Client: My target is a bacterial protein containing a DUF3764 domain, and my binder is a nanobody.

Target sequence: MTETTVLDFRLSNSFEEYRDHMNAPEQQAMFAQMGVSTFYIGVCKDDPTRATVMFQGPENVLHDVFINPETKPVVEASGHVYDGTVITRWLA

Starting nanobody: QVQLQESGGGLVQPGGSLRLSCTASESKVTIFYMGWYRQISGKERELVARITAGSGTTDYSDSVKGRFTITRDNTKNTVYLQMNSLKRGDTAVYYCNAFVFANGELQSIWGQGTQVTVSS

In silico complex, binder last:
């Protein structure tokens, strides 16, 4: 089963800075190592401090890494405000 | 600091079985998943099997489904790969892999590799 993980969160930087971080080759290589890819990165039209990213990959892999509190500083280096992130997970 | 100790490779006839094991040496490191990749001569390293530390979710390449089984000893940071019905095409160097949080960062850690040769 492929799992889609949707993260809805606040930005501490600009969306362009966040998007550039996420699209950097090093970051994409780490996702690829996990078997995970990003297929949507967007900013809320009505609130530029809100963003959504959607990942596709094996069940539980991204989720289990994300929810471990040790990842907070790694996540926040992108501008993704860790606390208050809404996570939804979908199967296809 | 984190090292993976692999064992269990060797020479086996087609149709035979081998069991690989891999132990992470550092007990204080958070491990998110462990597994094996393999490198067939002349090709890029490819995923064989992976198991997550939290949920125990397994992921297999299509080429090994039904023949290989990954299991985890929850008490020892050790994973096992049972390889059954081995084929000549399974000949490769098998690398243990762990995805960990260590030294303030997420890291992929690799073993030195163990040769599996399927030949009569």
């Amino acid at each position: 089963m492929t799992e889609t993980t949707v993260l809805d969160f606040r930005l501490s930087n600009s969306f362009e800075e966040y998007r550039d971080h996420m699209n950097a080759p090093e970051q994409q290589a780490m996702f690829a190592q996990m078997g995970v890819s990003t297929f949507y990165i967007g900013v809320c039209k009505d609130d530029p401090t809100r963003a959504t990213v959607m990942f596709q990959g094996p069940e539980n892999v991204l989720h289990d890494v994300f929810i471990n509190p040790e990842t907070k500083p790694v996540v926040e280096a992108s501008g993704h405000v860790y606390d208050g992130t809404v996570i939804t997970r979908w199967l296809a | 600091q984190v090292q993976l100790q692999e064992s269990g490779g060797g020479l086996v006839q087609p149709g035979g079985s081998l069991r690989l094991s891999c132990t992470a040496s550092e007990s204080k490191v958070t491990i998110f998943y462990m597994g094996w990749y393999r490198q067939i001569s002349g090709k890029e390293r490819e995923l064989v099997a992976r198991i997550t530390a939290g949920s125990g979710t397994t992921d297999y390449s299509d080429s090994v489904k039904g023949r290989f089984t990954i299991t985890r000893d929850n008490t020892k940071n050790t994973v096992y790969l049972q390889m059954n019905s081995l084929k000549r095409g399974d000949t490769a160097v098998y690398y243990c892999n762990a995805f960990v949080f260590a030294n303030g960062e997420l890291q992929s850690i690799w073993g030195q590799g163990t040769q599996v040769t399927v030949s009569s």

With each chain numbered sequentially, rather than by an antibody scheme, what is the site like?

Consultant: It is largely helical. The target's Met30, Met34, Val61, Val65 and Val74 offer nonpolar surface, accompanied by polar Gln33, Asn60 and Asn68 and acidic Glu59, Asp64 and Glu70. All three of the nanobody's CDR loops reach it. Every structure and outcome here is computed, and none is measured.

Client: Each mutant is compared with the parent sequence, meaning the best design so far. What does Thr57Asp do in CDR2?

Consultant: It is predicted to impair binding. Thr57 rests against the target's Glu59 and Asn60, hydrogen-bonding to the latter. Aspartate keeps that bond but puts a negative charge beside Glu59, a likely source of repulsion. The binder's Tyr37 also loses its bond to the target's Gln33 backbone, and its Leu106 loses contact with Val74.

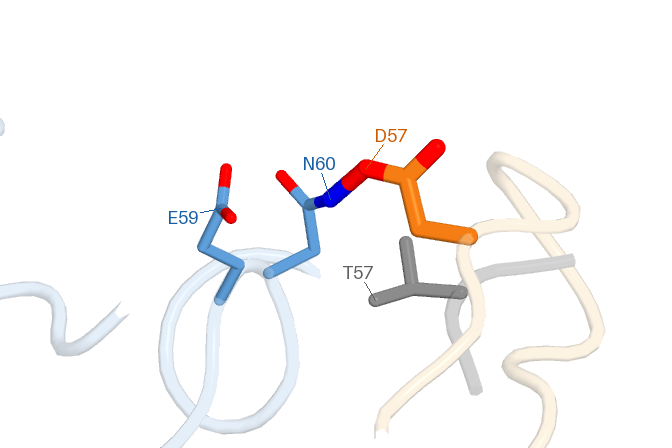
Thr57Asp beside Glu59 and Asn60, with the old side chain gray, the new one orange and target residues blue. In every panel, a dashed line is a polar contact in that particular model; the text goes by what most predictions agree on, which may be fewer bonds.

Client: And Asn103Arg in CDR3?

Consultant: Predicted binding is essentially unchanged. Neither side chain touches the target consistently, so the added charge has no steady partner there. The parent sequence stays.

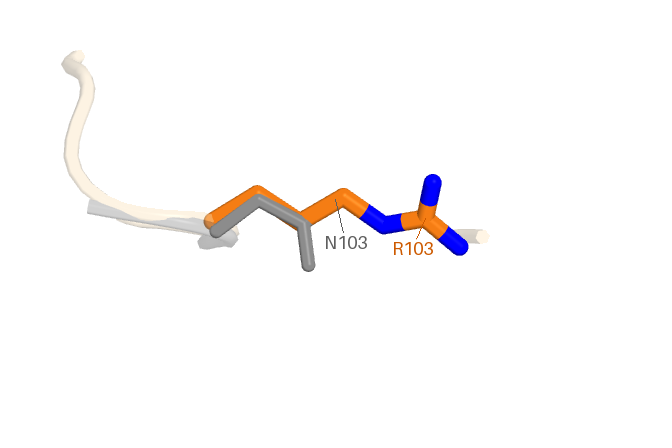
Asn103Arg, with no target residue near enough to draw.

Client: What about Ala53Met in CDR2?

Consultant: That is predicted to improve binding, and it enters the parent sequence. Neither alanine nor methionine makes lasting contact with the target. The binder's Phe32 gains contact with the target's Asp64, but it does so with Asn103Arg too, so the contacts leave the benefit unexplained.

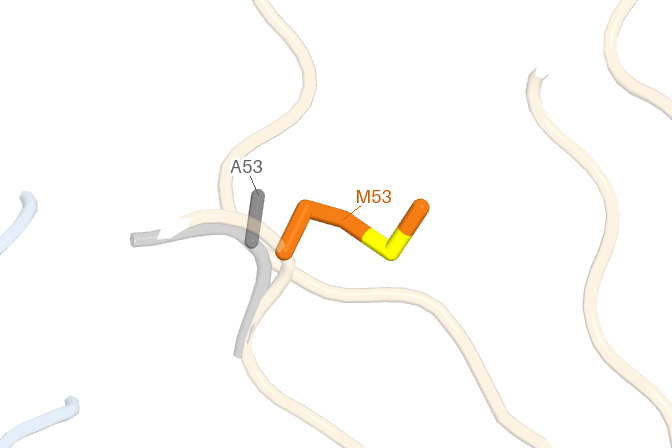
Ala53Met, with no target residue within drawing range.

Client: How does Phe32His + Tyr33Leu + Phe101His fare?

Consultant: It is computed to be highly unfavorable, with no reliable binding arrangement. In the parent, CDR1's Phe32 lies against the target's Asp64, Val65 and Asn68, Tyr33 against Met34 and Val61, and CDR3's Phe101 against Glu70. Shrinking all three rings or side chains may sacrifice packing, but no single replacement can be blamed.

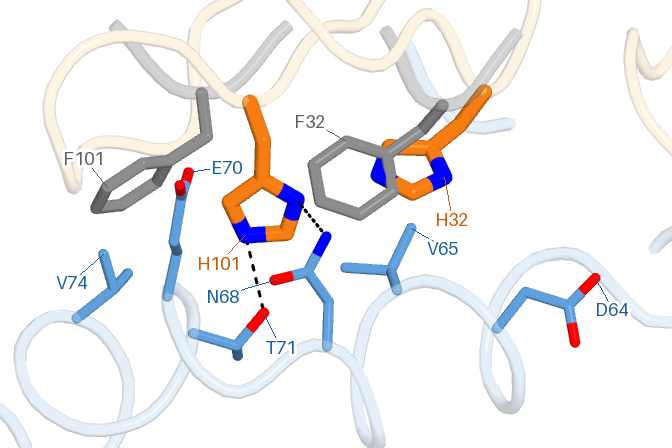
Phe101His and Phe32His with Asp64, Val65, Asn68, Glu70, Thr71 and Val74.

Client: And Phe101Trp alone?

Consultant: It is predicted to impair binding severely, again leaving the complex uncertain. The larger indole may not fit where phenylalanine meets the target's Glu70.

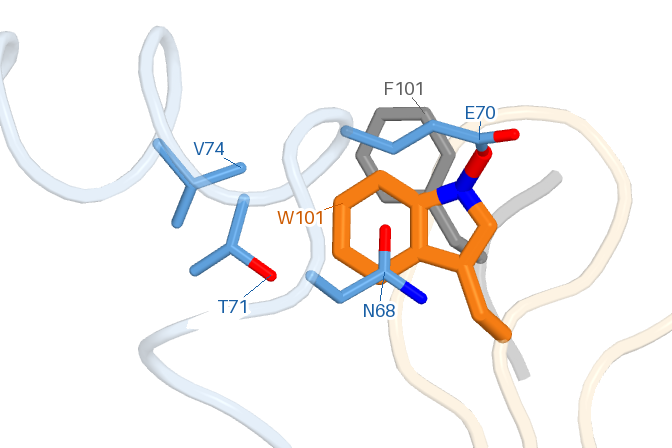
Phe101Trp near Asn68, Glu70, Thr71 and Val74.

Client: What happens with Ser55Arg + Asn97Asp + Leu106Phe?

Consultant: This mutant is computed to be very unfavorable and finds no dependable placement. In the parent, Ser55 grazes the target's Asn60 and Asp64, Asn97 grazes Gln33, and Leu106 nestles against Met30, Val65 and Val74. Added bulk or charge could disturb any of these spots.

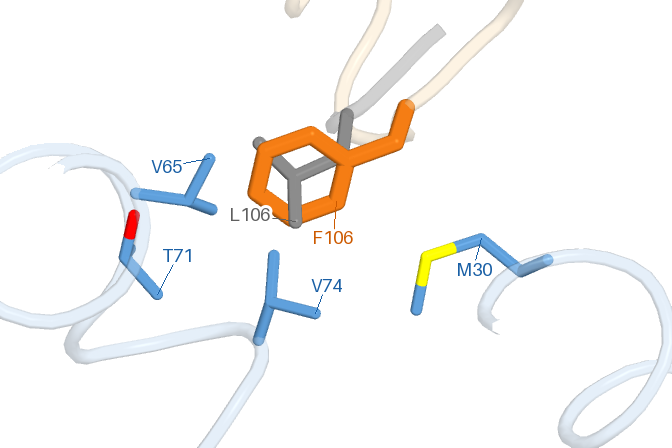
Leu106Phe with Met30, Val65, Thr71 and Val74.

Client: And Phe32Trp + Leu106Lys + Ser108Thr?

Consultant: The combination is predicted to impair binding greatly, and its position on the target is unresolved. It enlarges the ring beside the target's Val65, brings charge to Leu106's nonpolar patch, and adds a methyl to the serine that bonds to Gln33. Burying lysine would be costly, though its effect is not isolated.

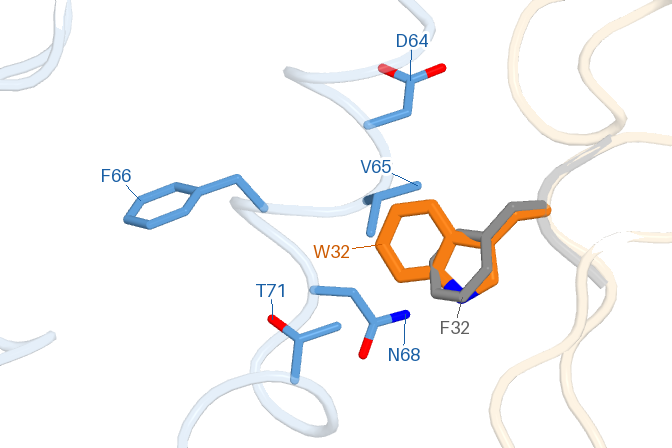
Phe32Trp, overlaid on the earlier pose, with Asp64, Val65, Phe66, Asn68 and Thr71.

Client: What does Asp59Ser do in CDR2?

Consultant: It is computed to be unfavorable. The binder's Asp59 sits against the target's Pro58, which the shorter serine only brushes. That lost packing may outweigh any benefit of removing an acid near an acidic site.

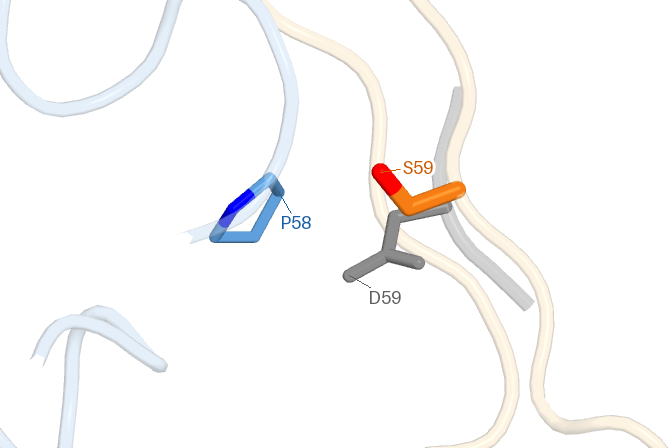
Asp59Ser next to Pro58.

Client: How about Ser55Asp, also in CDR2?

Consultant: It is predicted to impair binding sharply. Serine lightly touches the target's Asn60 and Asp64. Aspartate gains a hydrogen bond to Asn60, but plausibly pays for bringing a larger, negative group near Asp64. The binder's Tyr37 also loses its backbone bond with the target's Gln33.

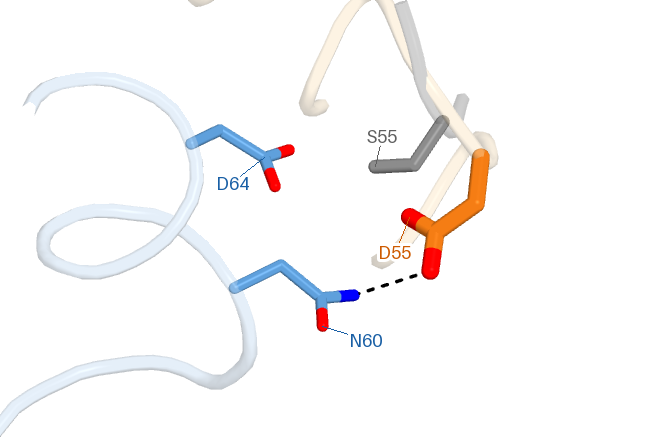
Ser55Asp with Asn60 and Asp64.

Client: And Tyr33Phe?

Consultant: This is computed to be favorable and joins Ala53Met in the parent sequence. The ring still covers the target's Met34 and Val61, so the hydroxyl seems dispensable. The backbone of the binder's Ser108 gains a hydrogen bond to Gln33, while its Tyr37 and Arg50 lose their bonds to the backbone of the target's Gln33 and Met34.

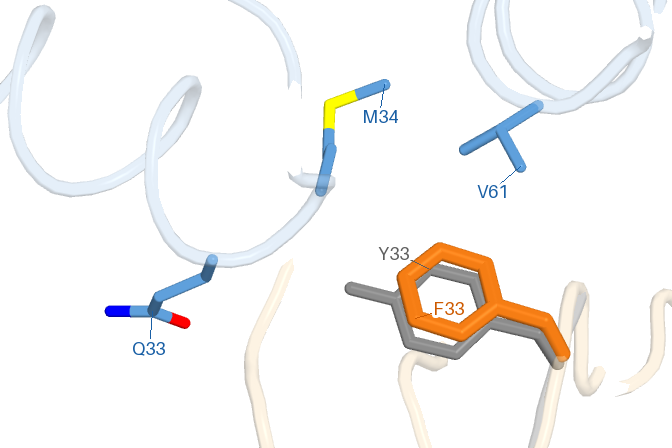
Tyr33Phe with Gln33, Met34 and Val61.

Client: What about Phe99Tyr in CDR3?

Consultant: Here the replacement is predicted to impair binding. Phe99 fits among the target's Met30, Gln33, Met34 and Val65. Tyrosine loses Met30, and the binder's Ser108 loses its backbone bond to Gln33. A hydroxyl probably suits this mostly nonpolar spot poorly.

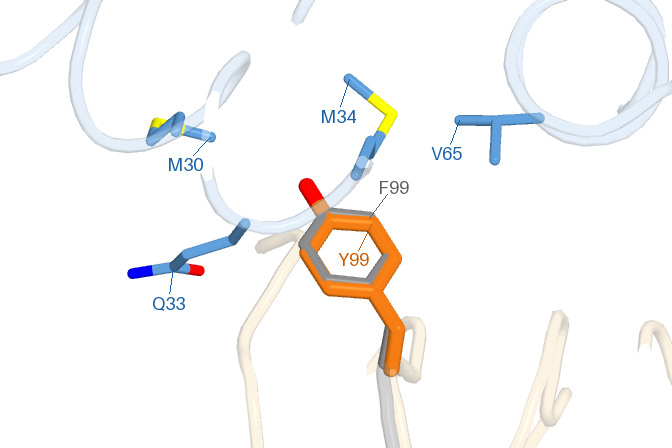
Phe99Tyr among Met30, Gln33, Met34 and Val65.

Client: And Ser55Leu?

Consultant: It is computed to be strongly unfavorable. The nanobody docks differently, with leucine against the target's His21, Ala77 and Ser78, whereas serine sits by Asn60 and Asp64. That polar spot may lack room for a bulky hydrophobe.

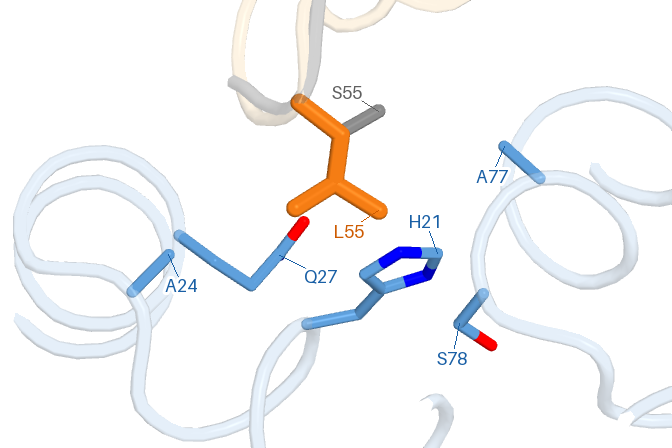
Ser55Leu, with the old binder overlaid on the new pose, near His21, Ala24, Gln27, Ala77 and Ser78.

Client: What does Arg50Leu do in CDR2?

Consultant: It is predicted to impair binding substantially. Arginine skims the target's Gln33, Met34, Gly35, Pro58 and Val61, while leucine settles against Pro58 alone. The binder's Ser55 gains a bond to Asn60 and its Ser108 gains packing with Gln33, yet these do not compensate. Arginine's reach or charge may matter more than its light contacts suggest.

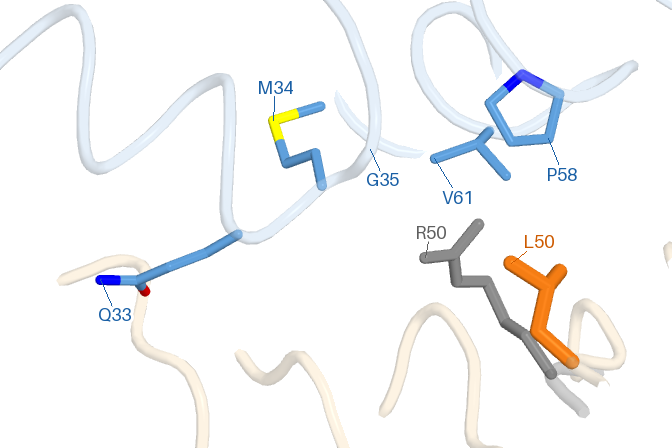
Arg50Leu with Gln33, Met34, Gly35, Pro58 and Val61.

Client: How does Phe33His + Phe101Leu + Ser108Ala fare?

Consultant: It is predicted to improve binding, and all three enter the parent sequence. His33 trades packing on the target's Met34 and Val61 for a hydrogen bond to the Met34 backbone. Leu101 preserves the contact with Glu70. Ala108 gives up serine's side-chain bond to Gln33 but packs there and keeps the backbone bond. The binder's Phe32 also reaches the target's Thr71. The credit belongs to the set as a whole.

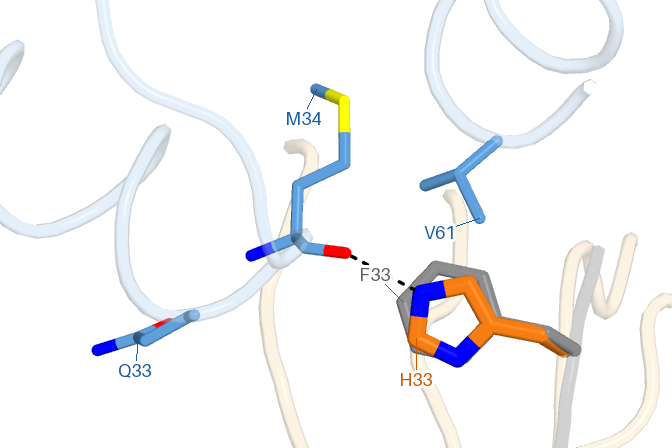
Phe33His with Gln33, Met34 and Val61.

Client: And Thr52Lys in CDR2?

Consultant: It is computed to be markedly unfavorable. Threonine just grazes the target's Val61 and Asp64, while lysine bonds to the Glu59 backbone. Meanwhile the binder's Phe32 loses Thr71, its Ser55 loses a bond to Asp64, and its Thr57 loses Glu59. The long side chain appears to unsettle its neighbors despite its complementary charge.

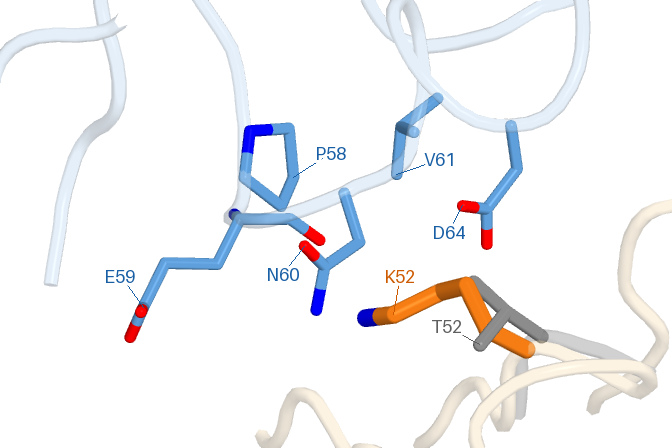
Thr52Lys with Pro58, Glu59, Asn60, Val61 and Asp64.

Client: What about Thr30Tyr + Ser55Trp + Leu106Ile?

Consultant: This is predicted to impair binding badly, yielding no trustworthy complex. Large rings replace the small residues that bond to the target's Glu70 and Asp64, and isoleucine shifts the branching against Met30, Val65 and Val74. Crowding at position 55 would agree with the other replacements there, but the causes cannot be separated.

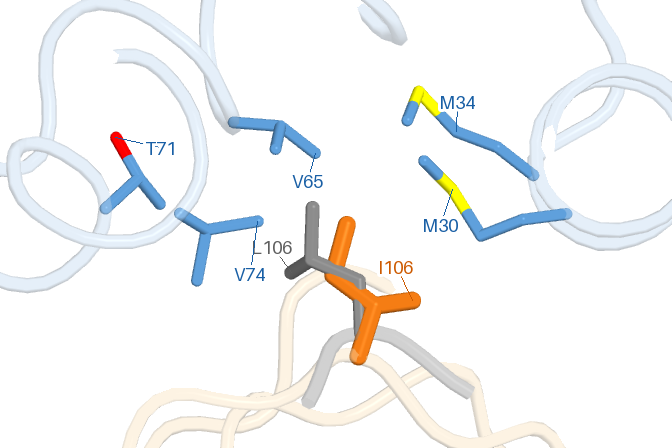
Leu106Ile, overlaid on the earlier pose, with Met30, Met34, Val65, Thr71 and Val74.

Client: And Thr30Val + Phe32Asn + Asp59Ile?

Consultant: It is computed to be deeply unfavorable, and no convincing orientation emerges. Valine lacks the hydroxyl that bonds to the target's Glu70, asparagine lacks the ring covering Val65, Asn68 and Thr71, and isoleucine changes the group meeting Pro58. Any of these could contribute.

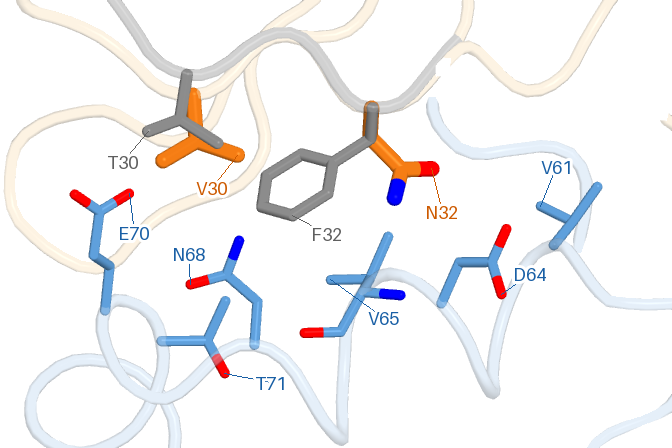
Phe32Asn and Thr30Val, overlaid on the earlier pose, with Val61, Asp64, Val65, Asn68, Glu70 and Thr71.

Client: What does Phe99Ile do?

Consultant: It is predicted to impair binding heavily. Isoleucine keeps the target's Gln33 and Met34 but misses Met30 and Val65. The binder's His33 slips from hydrogen bonding to packing with Met34, and its Ala108 loses the backbone bond to Gln33, although its Thr52 gains contact with Val61. Considering tyrosine too, this spot seems to need both phenylalanine's span and its nonpolar tip.

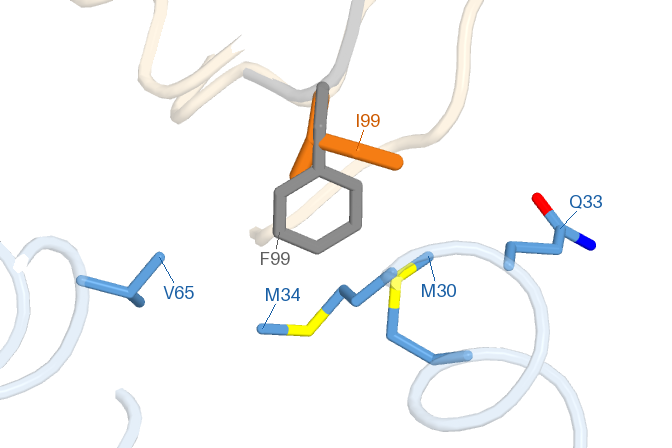
Phe99Ile among Met30, Gln33, Met34 and Val65.

Client: Which design is best overall?

Consultant: The one carrying Tyr33His + Ala53Met + Phe101Leu + Ser108Ala relative to the start. It is predicted to improve binding greatly, with a confidently modelled interface.

Final nanobody: QVQLQESGGGLVQPGGSLRLSCTASESKVTIFHMGWYRQISGKERELVARITMGSGTTDYSDSVKGRFTITRDNTKNTVYLQMNSLKRGDTAVYYCNAFVLANGELQAIWGQGTQVTVSS

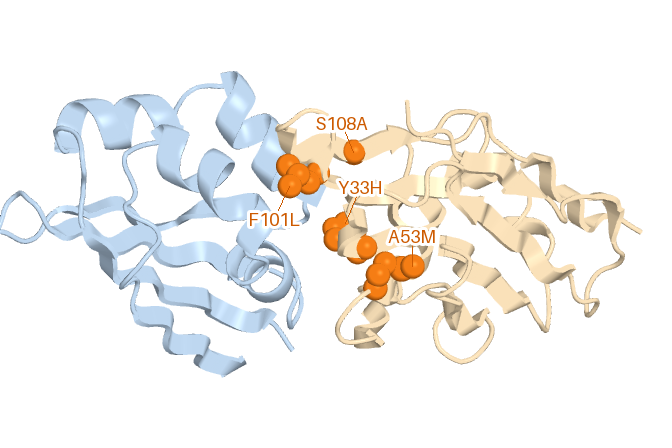
The final complex, with the target pale blue, the binder pale orange and side chains differing from the start as orange spheres.

Client: So what does this target want from a binder?

Consultant: The predictions favor a closely fitted nonpolar center. The binder's Phe99 spans the target's Met30, Met34 and Val65, its Leu106 meets Met30, Val65 and Val74, and its Phe32 covers Val65, Asn68 and Thr71. The case for Phe99 is the most direct, since the other two change only in combinations.

Around that center, they favor compact polar partners: binder Thr30 for the target's Glu70, Ser55 for Asp64, and Thr57 for Asn60. His33, bonding to the Met34 backbone, is favored together with Leu101 against Glu70 and Ala108 against Gln33. Arg50 and Asp59 are worth retaining, and Met53 helps for unclear reasons.

The predictions argue against acids at binder positions 55 and 57, leucine at 50 or 55, lysine at 52, tryptophan at 101, and tyrosine or isoleucine at 99. A new hydrogen bond is not enough when the side chain making it disturbs the surrounding fit.